Tuning a nanobody against MCM7

A positively charged arginine sits on a helix of this target, in a site it shares with hydrophobic side chains, a glutamine and a short strand leading to a histidine. The target is MCM7 from Neognathae, a group of birds, and the sequence may cover just one domain. The binder is a nanobody of 121 residues. Nothing here has been made or assayed: all structures and binding effects are computed.

Target sequence: ITDTHTGEALRLLEASRDSLKGDPEPSNRCPRPSEAIFGLLRELGGRGRQLPLPHALQVLGARGFTPGQVRAALAEYQALDVLQVNHNHITFI

Starting nanobody: QVQLVESGGGLVQAGGSLRLSCAASGYGIILYAIGWFRQAPGKEREGVAAMDLLTDTLLYADSVKGRFTISRDKGKNTVYLQMDSLKPEDTATYYCAATRDFDGFHNFDHWGQGTQVTVSS

Modelled complex:
């Protein structure tokens, strides 16, 4: 008995597995955690210049980034003068 | 450059309290953890308490849990060590230190000058 619902779930699982398995160029195709974090920060900030730090930390934590990963990303991009961080917000430069 | 300035040391009787302050500043200081370390004469320096300024994650040495509290002013980078129920064994020079790589009491590489705490019997 092939249920369309069941078949769709299996197909999604297989696609997900293939996606994870098909990482043939780790250095080029998988963004580093810092790049993924910065991308999400830009999305959250939109066209604004500032993003509340507590909000950013909440969203990044919900996406599974560790505090260490977040610190490293913020430190990297602040050193590049792309953003500045204080206790209250992230300011994009 | 990270700058750390301690204050609040002194002489106190056993059972008393002291509050140490560390004024931390520098470009990107919010991305550091700030810790308190102490060193008694003839002993190795040891970690006491630390706080990640970005996430407010706290760490305490077992010897001070329940007696010492690390905290900071909201929106500032001044870190406090409230020391209650002090014992003569707490006598030491207390140092404020900072690290960008917060992993236990390891990797602290910026240090203040230290402040003396003396607990008399």
């Amino acid at each position: 008995i092939t249920d369309t619902h069941t078949g769709e779930a299996l197909r999604l699982l297989e696609a997900s597995r293939d996606s994870l398995k098909g990482d043939p160029e780790p250095s080029n195709r998988c963004p580093r955690p810092s790049e993924a974090i910065f991308g999400l920060l830009r999305e959250l900030g939109g066209r604004g210049r500032q993003l509340p730090l507590p909000h950013a930390l909440q969203v990044l934590g919900a996406r599974g980034f560790t505090p260490g990963q977040v610190r490293a990303a913020l430190a990297e991009y602040q050193a590049l003068d792309v953003l500045q961080v204080n206790h209250n917000h992230i300011t994009f430069i | 450059q990270v700058q750390l300035v301690e204050s609040g040391g002194g002489l106190v009787q056993a059972g008393g309290s002291l509050r140490l302050s560390c004024a931390a500043s520098g470009y990107g200081i919010i991305l550091y953890a700030i810790g308190w370390f102490r060193q008694a004469p003839g002993k190795e320096r040891e970690g006491v308490a630390a706080m990640d300024l970005l996430t407010d994650t706290l760490l305490y040495a077992d010897s001070v849990k329940g007696r010492f509290t690390i905290s900071r002013d909201k929106g500032k980078n001044t870190v406090y060590l409230q020391m209650d129920s002090l014992k003569p064994e707490d006598t030491a020079t207390y140092y404020c230190a900072a690290t960008r790589d917060f992993d236990g009491f390891h990797n602290f590489d910026h240090w203040g000058q230290g402040t003396q705490v003396t607990v008399s019997s």

Residues are numbered sequentially along each chain, without an antibody numbering scheme. CDR1, CDR2 and CDR3 are the nanobody's variable loops. Every change is made in the binder, and each trial builds on the best design so far and is compared with it.

Trial 1 is p.Tyr32Arg. The binder's Tyr32, in CDR1, has no lasting contact with the target. What happens when this aromatic ring gives way to a positive charge?

Prediction: The change is predicted to impair binding and is dropped. The model cannot place the variant reliably. Repulsion from the target's nearby Arg71 is one possible reason.

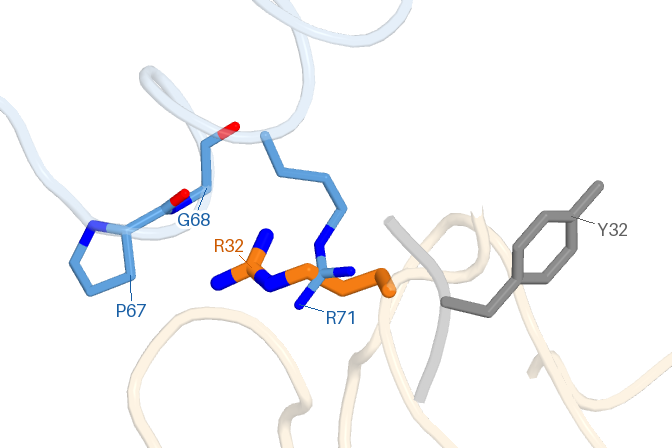
p.Tyr32Arg overlaid on the earlier pose near target Pro67, Gly68 and Arg71, with the old side chain gray, the new one orange and target residues blue. These views use one predicted model apiece and draw its polar contacts as dashes; only those that persist from model to model count as bonds in the text.

Trial 2 is p.Leu31Val/p.Asp52Asn/p.Thr55Arg. Leu31 in CDR1 rests against target Leu74 and Ala75 and makes a backbone hydrogen bond with target Arg71. In CDR2, Asp52 forms a salt bridge with that arginine, and Thr55 leans on target Pro67. How does the combination fare?

Prediction: It is a poorer predicted binder, with an uncertain position on the target. Removing a negative charge and adding a positive one near Arg71 may hurt, as may shortening the leucine, but these effects cannot be separated.

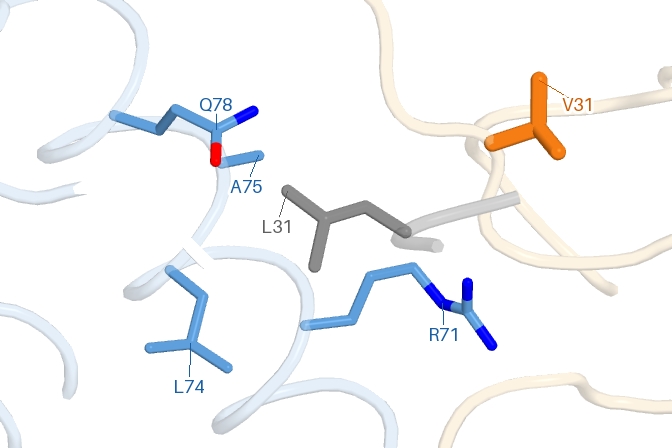
p.Leu31Val overlaid on the earlier pose, with target Arg71, Leu74, Ala75 and Gln78.

Trial 3 is p.Leu54Ser. The binder's Leu54, in CDR2, nestles against target Leu53, Arg71 and Leu74. Does a small polar side chain suit this spot?

Prediction: The variant is predicted to bind worse, and no dependable binding geometry emerges. Serine is probably too short and polar to cover this largely hydrophobic surface.

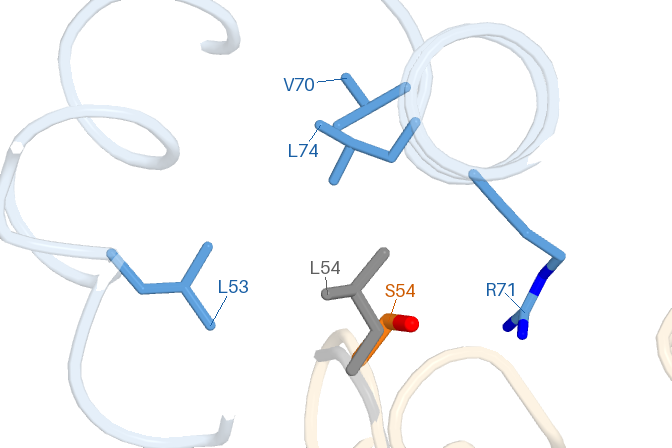
p.Leu54Ser overlaid on the earlier pose, with target Leu53, Val70, Arg71 and Leu74.

Trial 4 is p.Leu54Met, at the same leucine beside target Leu53, Arg71 and Leu74. What does a longer, unbranched side chain do here?

Prediction: It is predicted to improve binding, and Met54 is carried forward. It keeps the contact with Arg71 and trades the two target leucines for Leu57 and Pro67. Methionine retains the hydrophobic character that serine lacks, and its flexibility may let it fit the surface more closely.

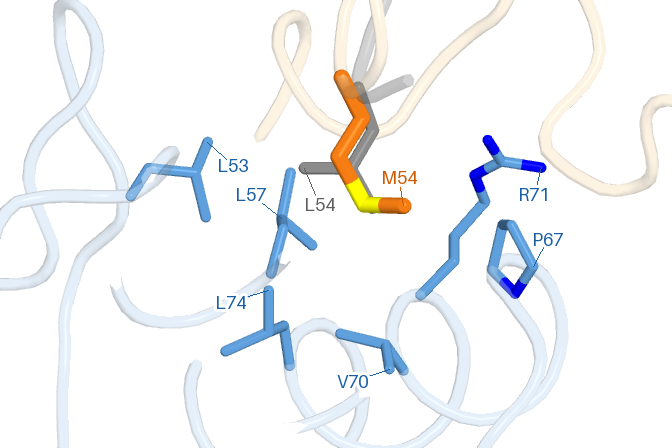
p.Leu54Met among target Leu53, Leu57, Pro67, Val70, Arg71 and Leu74.

Trial 5 is p.Ile30Glu. In the best design so far, Ile30 of CDR1 lies against Val85 on the target's strand. How does an acid compare with this hydrophobic residue?

Prediction: The predicted effect is positive, and Glu30 joins Met54. The glutamate only grazes target Val85, Asn86 and His87, so the contacts do not explain the gain. A charged group may simply suit this partly polar edge of the site.

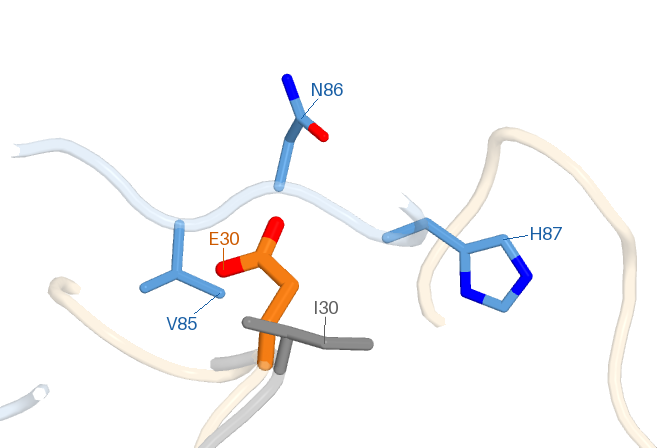
p.Ile30Glu beside target Val85, Asn86 and His87.

Trial 6 is p.Phe102Trp. Phe102, in CDR3, just brushes target Arg71. Aromatic rings can stack against arginine, so what comes of a larger ring?

Prediction: Predicted binding is much worse, and the variant finds no clear placement. Phe102 stays. Its faint contact offers little explanation for so large a loss.

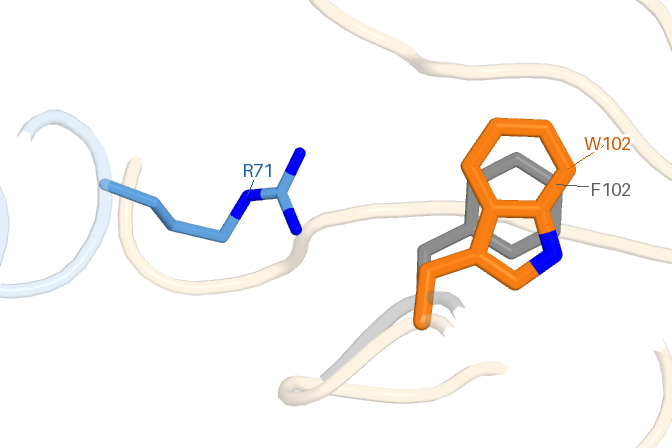
p.Phe102Trp overlaid on the earlier pose, with target Arg71.

Trial 7 is p.Tyr27Gln. Tyr27, in CDR1, lies against target Gln78 and hydrogen-bonds to its backbone. Can another hydrogen-bonding side chain take its place?

Prediction: The glutamine variant is a poorer predicted binder. Gln27 holds no consistent contact with the target, which suggests that tyrosine's reach and rigid ring matter along with its polar tip.

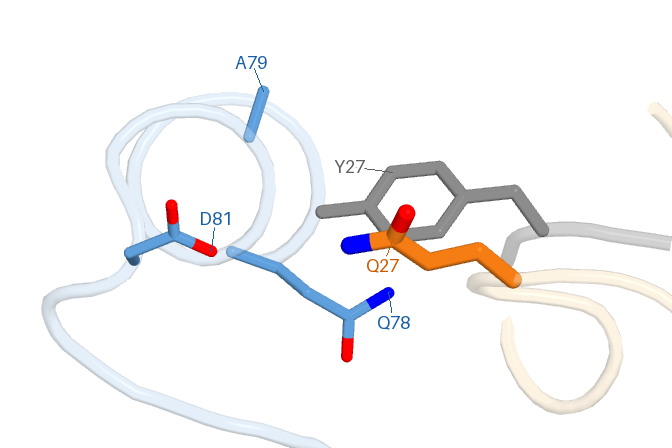
p.Tyr27Gln near target Gln78, Ala79 and Asp81.

Trial 8 is p.Gly28Pro/p.Glu30Ser/p.Phe102Trp. All three old residues touch the target lightly: Gly28 at Gln78, Glu30 at Val85 through His87, and Phe102 at Arg71. What is their joint effect?

Prediction: Together they are predicted to impair binding. Pro28 settles against Gln78, and Ser30 meets Val85 and Asn86, hydrogen-bonding to the Val85 backbone. However, Trp102 has no stable contact, and the binder's Tyr27 stops resting on Gln78. That loss may outweigh the gains, though no single change can be blamed.

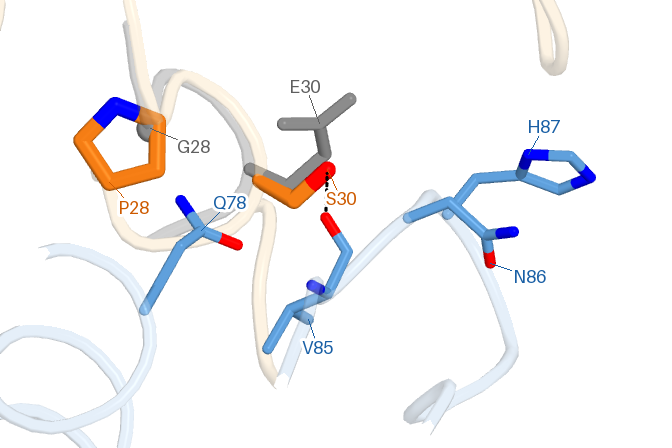
p.Glu30Ser and p.Gly28Pro with target Gln78, Val85, Asn86 and His87.

Trial 9 is p.Leu31Tyr. Leu31 now sits against target Leu74, Ala75 and Val85, and keeps its backbone hydrogen bond with Arg71. How does an aromatic residue do in this position?

Prediction: The predicted effect is strongly negative, and the model loses track of where the binder sits. The space between the target's helix and strand probably fits leucine too snugly for a long ring with a polar tip.

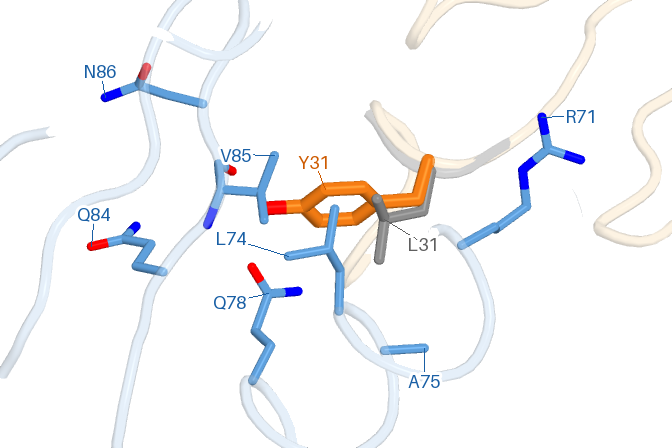
p.Leu31Tyr overlaid on the earlier pose, with target residues including Arg71, Leu74, Ala75 and Val85.

Trial 10 is p.Tyr32Phe. Tyr32 still has no regular partner on the target. Does its hydroxyl group matter?

Prediction: Predicted binding is essentially unchanged, and Tyr32 is retained. Phe32 only skims target Arg71. The hydroxyl appears dispensable, so the trouble with arginine here more likely comes from the added charge or the missing ring.

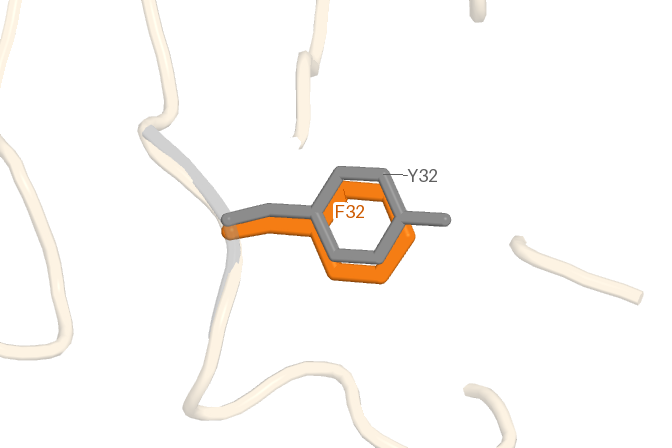
p.Tyr32Phe, with no target residue close enough to draw.

Trial 11 is p.Leu58Thr. Leu58 belongs to CDR2 but does not engage the target. What follows from making it smaller and more polar?

Prediction: The variant is predicted to bind about as well, and the best design so far stands. Thr58 also stays clear of the target, which probably explains the indifference.

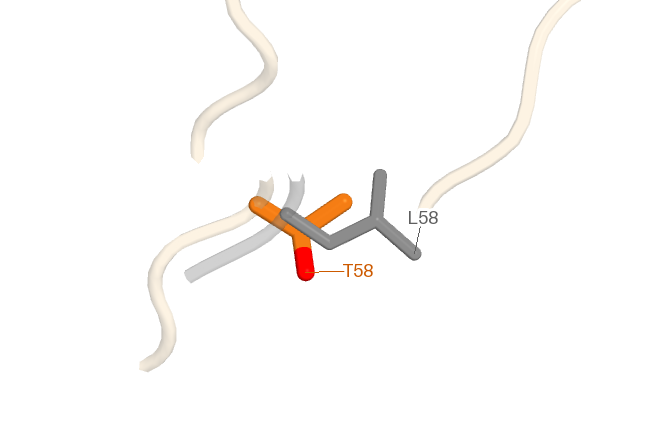
p.Leu58Thr, with no target residue near enough to show.

Trial 12 is p.Glu30Met/p.Leu31Ser/p.Arg100Trp. Glu30 grazes the target from Val85 to His87. Leu31 contacts target Leu74, Ala75 and Val85 and has its backbone bond with Arg71, which Arg100 of CDR3 also lies against. How does this reshuffling of polar and hydrophobic groups turn out?

Prediction: This is a far poorer predicted binder, and its placement is unreliable. Losing leucine's hydrophobic bulk is a plausible cause, but the other two changes could contribute.

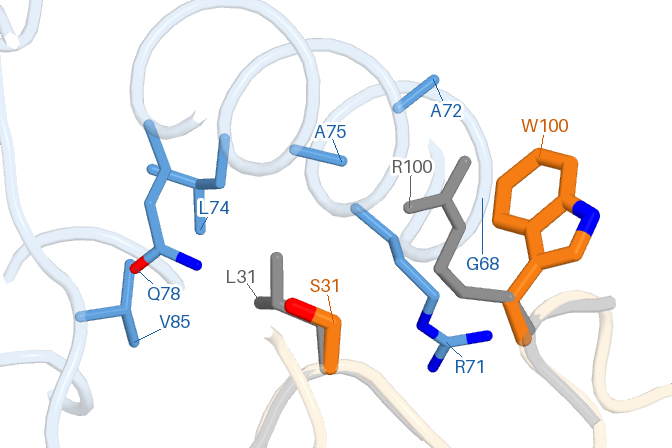
p.Arg100Trp and p.Leu31Ser overlaid on the earlier pose, with target residues including Arg71, Leu74, Ala75 and Val85.

Trial 13 is p.Tyr27His. Tyr27 contacts target Gln78 through both packing and a hydrogen bond to the backbone. What does a smaller polar ring do in its place?

Prediction: It is predicted to impair binding severely. His27 still lies against Gln78 but lacks the hydrogen bond, and a new bond from the binder's Glu30 to the backbone of target His87 does not compensate. Histidine, like glutamine, may be too short, although the contacts do not show why its penalty is larger.

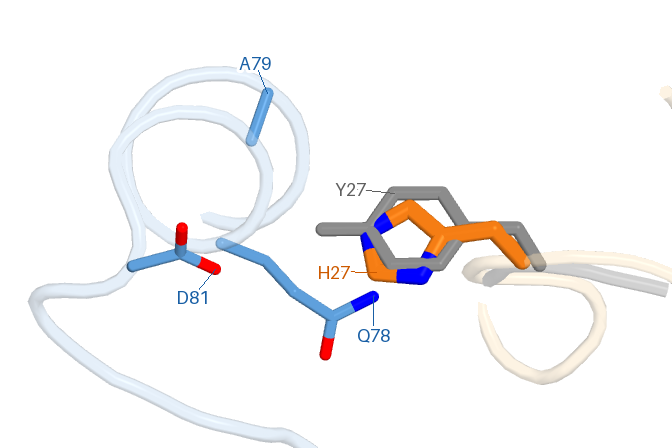
p.Tyr27His near target Gln78, Ala79 and Asp81.

Trial 14 is p.Asp52Leu. Asp52 forms the salt bridge with target Arg71. What if a hydrophobic side chain of similar shape stands there?

Prediction: The variant is predicted to bind much worse, with no trustworthy arrangement on the target. Leucine can neither balance the arginine's charge nor accept its hydrogen bonds. This single change points to the salt bridge as an anchor, consistent with the result for the trio containing Asn52.

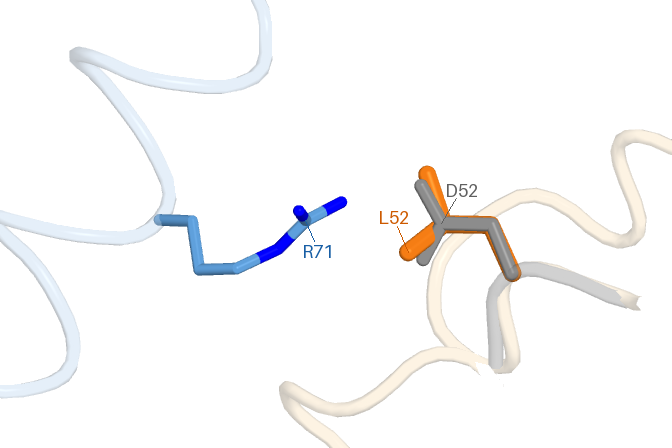
p.Asp52Leu overlaid on the earlier pose, with target Arg71.

Trial 15 is p.Ala33Gly/p.Asp56Gly/p.Phe108Tyr. These residues lie in CDR1, CDR2 and CDR3 respectively, and none keeps a contact with the target. What is the effect of changing them together?

Prediction: The result is a better predicted binder, and all three changes are carried forward with Glu30 and Met54. The new residues make no persistent target contacts either. Glycines might let the loops settle more comfortably, but this is conjecture, and the credit belongs to the set.

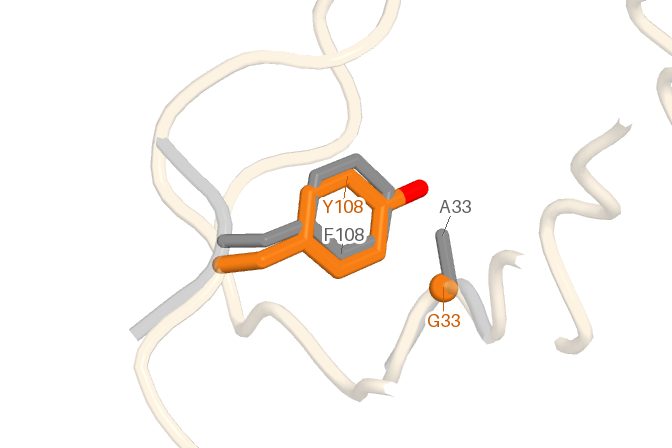
p.Ala33Gly and p.Phe108Tyr, with no target residue close enough to draw.

Trial 16 is p.Gly28Pro on its own. Gly28 follows Tyr27 in CDR1 and touches target Gln78 faintly. How does the loop respond to a stiffer backbone?

Prediction: The predicted effect is sharply negative. Pro28 brushes target Val85 and Glu30 gains contact with target His87, but Tyr27 loses its hydrogen bond to the Gln78 backbone. Proline probably restricts the loop shape that positions the tyrosine.

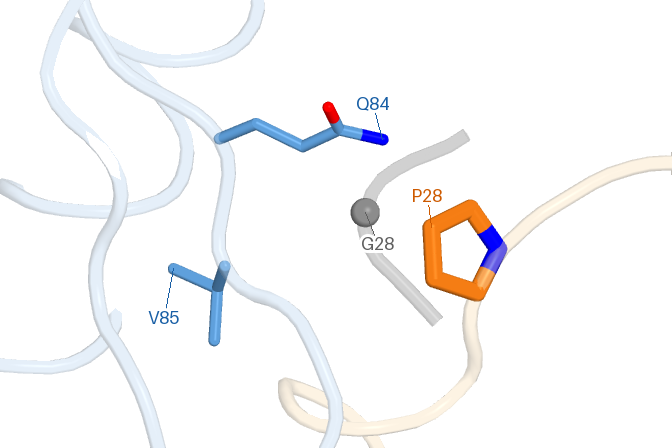
p.Gly28Pro near target Gln84 and Val85, with the old binder overlaid on the new pose.

Trial 17 applies p.Gly28Pro/p.Glu30Ser/p.Phe102Trp to the updated design. Gly28 and Phe102 lightly touch target Gln78 and Arg71 respectively, while Glu30 now rests against target Asn86. What does the trio do in this setting?

Prediction: It is again predicted to bind worse. Ser30 lies against Val85 and Asn86, Trp102 skims Arg71, and Pro28 has no lasting contact. Tyr27 loses both its packing and its hydrogen bond with Gln78. Every proline variant disturbs this tyrosine, which suggests a shared cause.

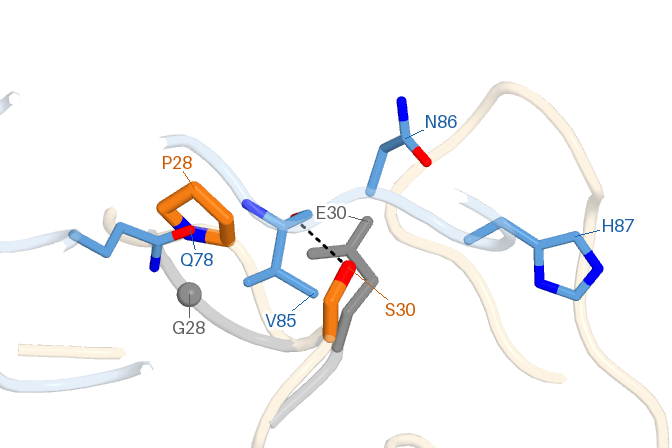
p.Glu30Ser and p.Gly28Pro beside target Gln78, Val85, Asn86 and His87.

Trial 18 is p.Glu30Ser alone, replacing the glutamate that leans on target Asn86. How does a short, neutral side chain compare?

Prediction: Serine is predicted to impair binding greatly, and the binder's position becomes doubtful. Glutamate's length or charge may matter. Yet Ser30 does reach the strand when Pro28 and Trp102 accompany it, with a smaller penalty, so its effect seems to depend on context.

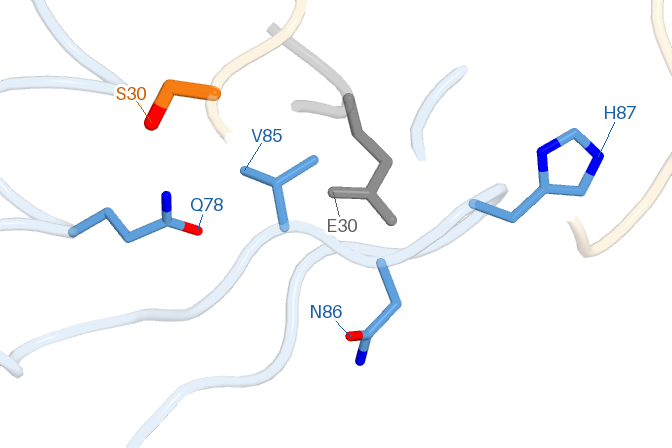
p.Glu30Ser overlaid on the earlier pose, with target Gln78, Val85, Asn86 and His87.

Trial 19 is p.Glu30Ser/p.Tyr32Phe/p.Phe102Trp. Glu30 contacts target Asn86, Tyr32 has no steady partner, and Phe102 grazes target Arg71. What happens when serine comes with these two aromatic swaps?

Prediction: The combination is a much poorer predicted binder, which the model cannot position with confidence. Ser30 and Trp102 each carry a large predicted penalty when tried alone, so either could be responsible.

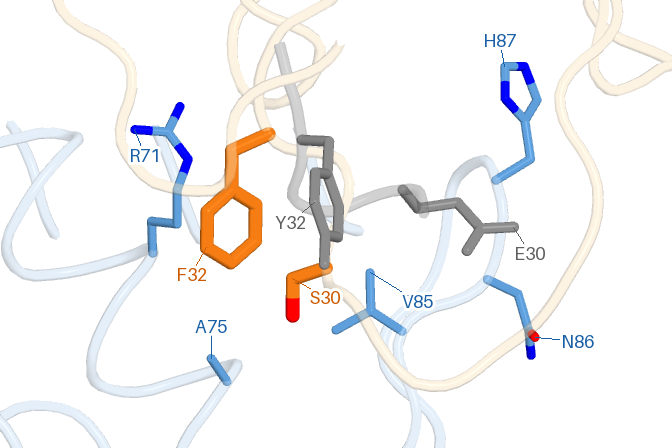
p.Glu30Ser and p.Tyr32Phe overlaid on the earlier pose, with target residues including Arg71, Val85, Asn86 and His87.

The best design overall comes from trial 15 and carries p.Ile30Glu/p.Ala33Gly/p.Leu54Met/p.Asp56Gly/p.Phe108Tyr. It is predicted to bind far better than the starting nanobody, and its interface is modelled with confidence.

Final nanobody: QVQLVESGGGLVQAGGSLRLSCAASGYGIELYGIGWFRQAPGKEREGVAAMDLMTGTLLYADSVKGRFTISRDKGKNTVYLQMDSLKPEDTATYYCAATRDFDGFHNYDHWGQGTQVTVSS

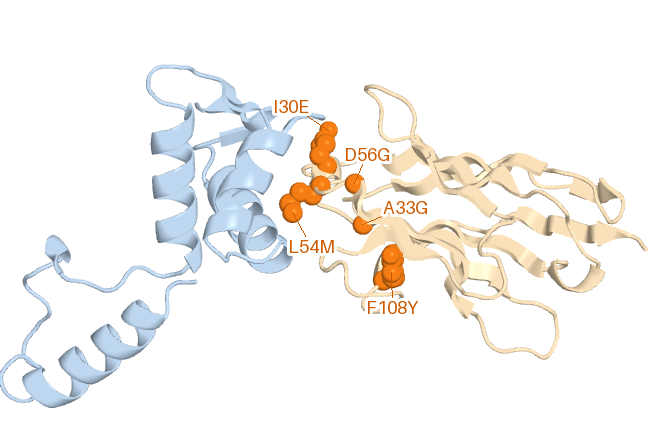
The final complex, with the target pale blue, the binder pale orange and the side chains that differ from the start as orange spheres.

For this target, the predictions favor a binder organized around target Arg71, with an acidic Asp52 for the salt bridge and a backbone hydrogen bond from Leu31. They favor medium-sized hydrophobic side chains on either side: Leu31 against target Leu74, Ala75 and Val85, and flexible Met54 against target Pro67, Val70 and Arg71. The binder's Thr55 also rests on Pro67.

Around that core, the predictions favor Tyr27 to reach the backbone of target Gln78, a pliable Gly28 next to it, and Glu30 against target Asn86. The binder's framework residue Arg72, never varied, lies against target His87 and hydrogen-bonds to it. Gly33, Gly56 and Tyr108 are favored as a group, without direct contacts.

The predictions argue against removing the acid at binder position 52, shortening Tyr27, or placing proline at 28, serine at 30 or 54, tyrosine at 31, arginine at 32 or tryptophan at 102. Phe32 and Thr58 are tolerated but bring no predicted gain.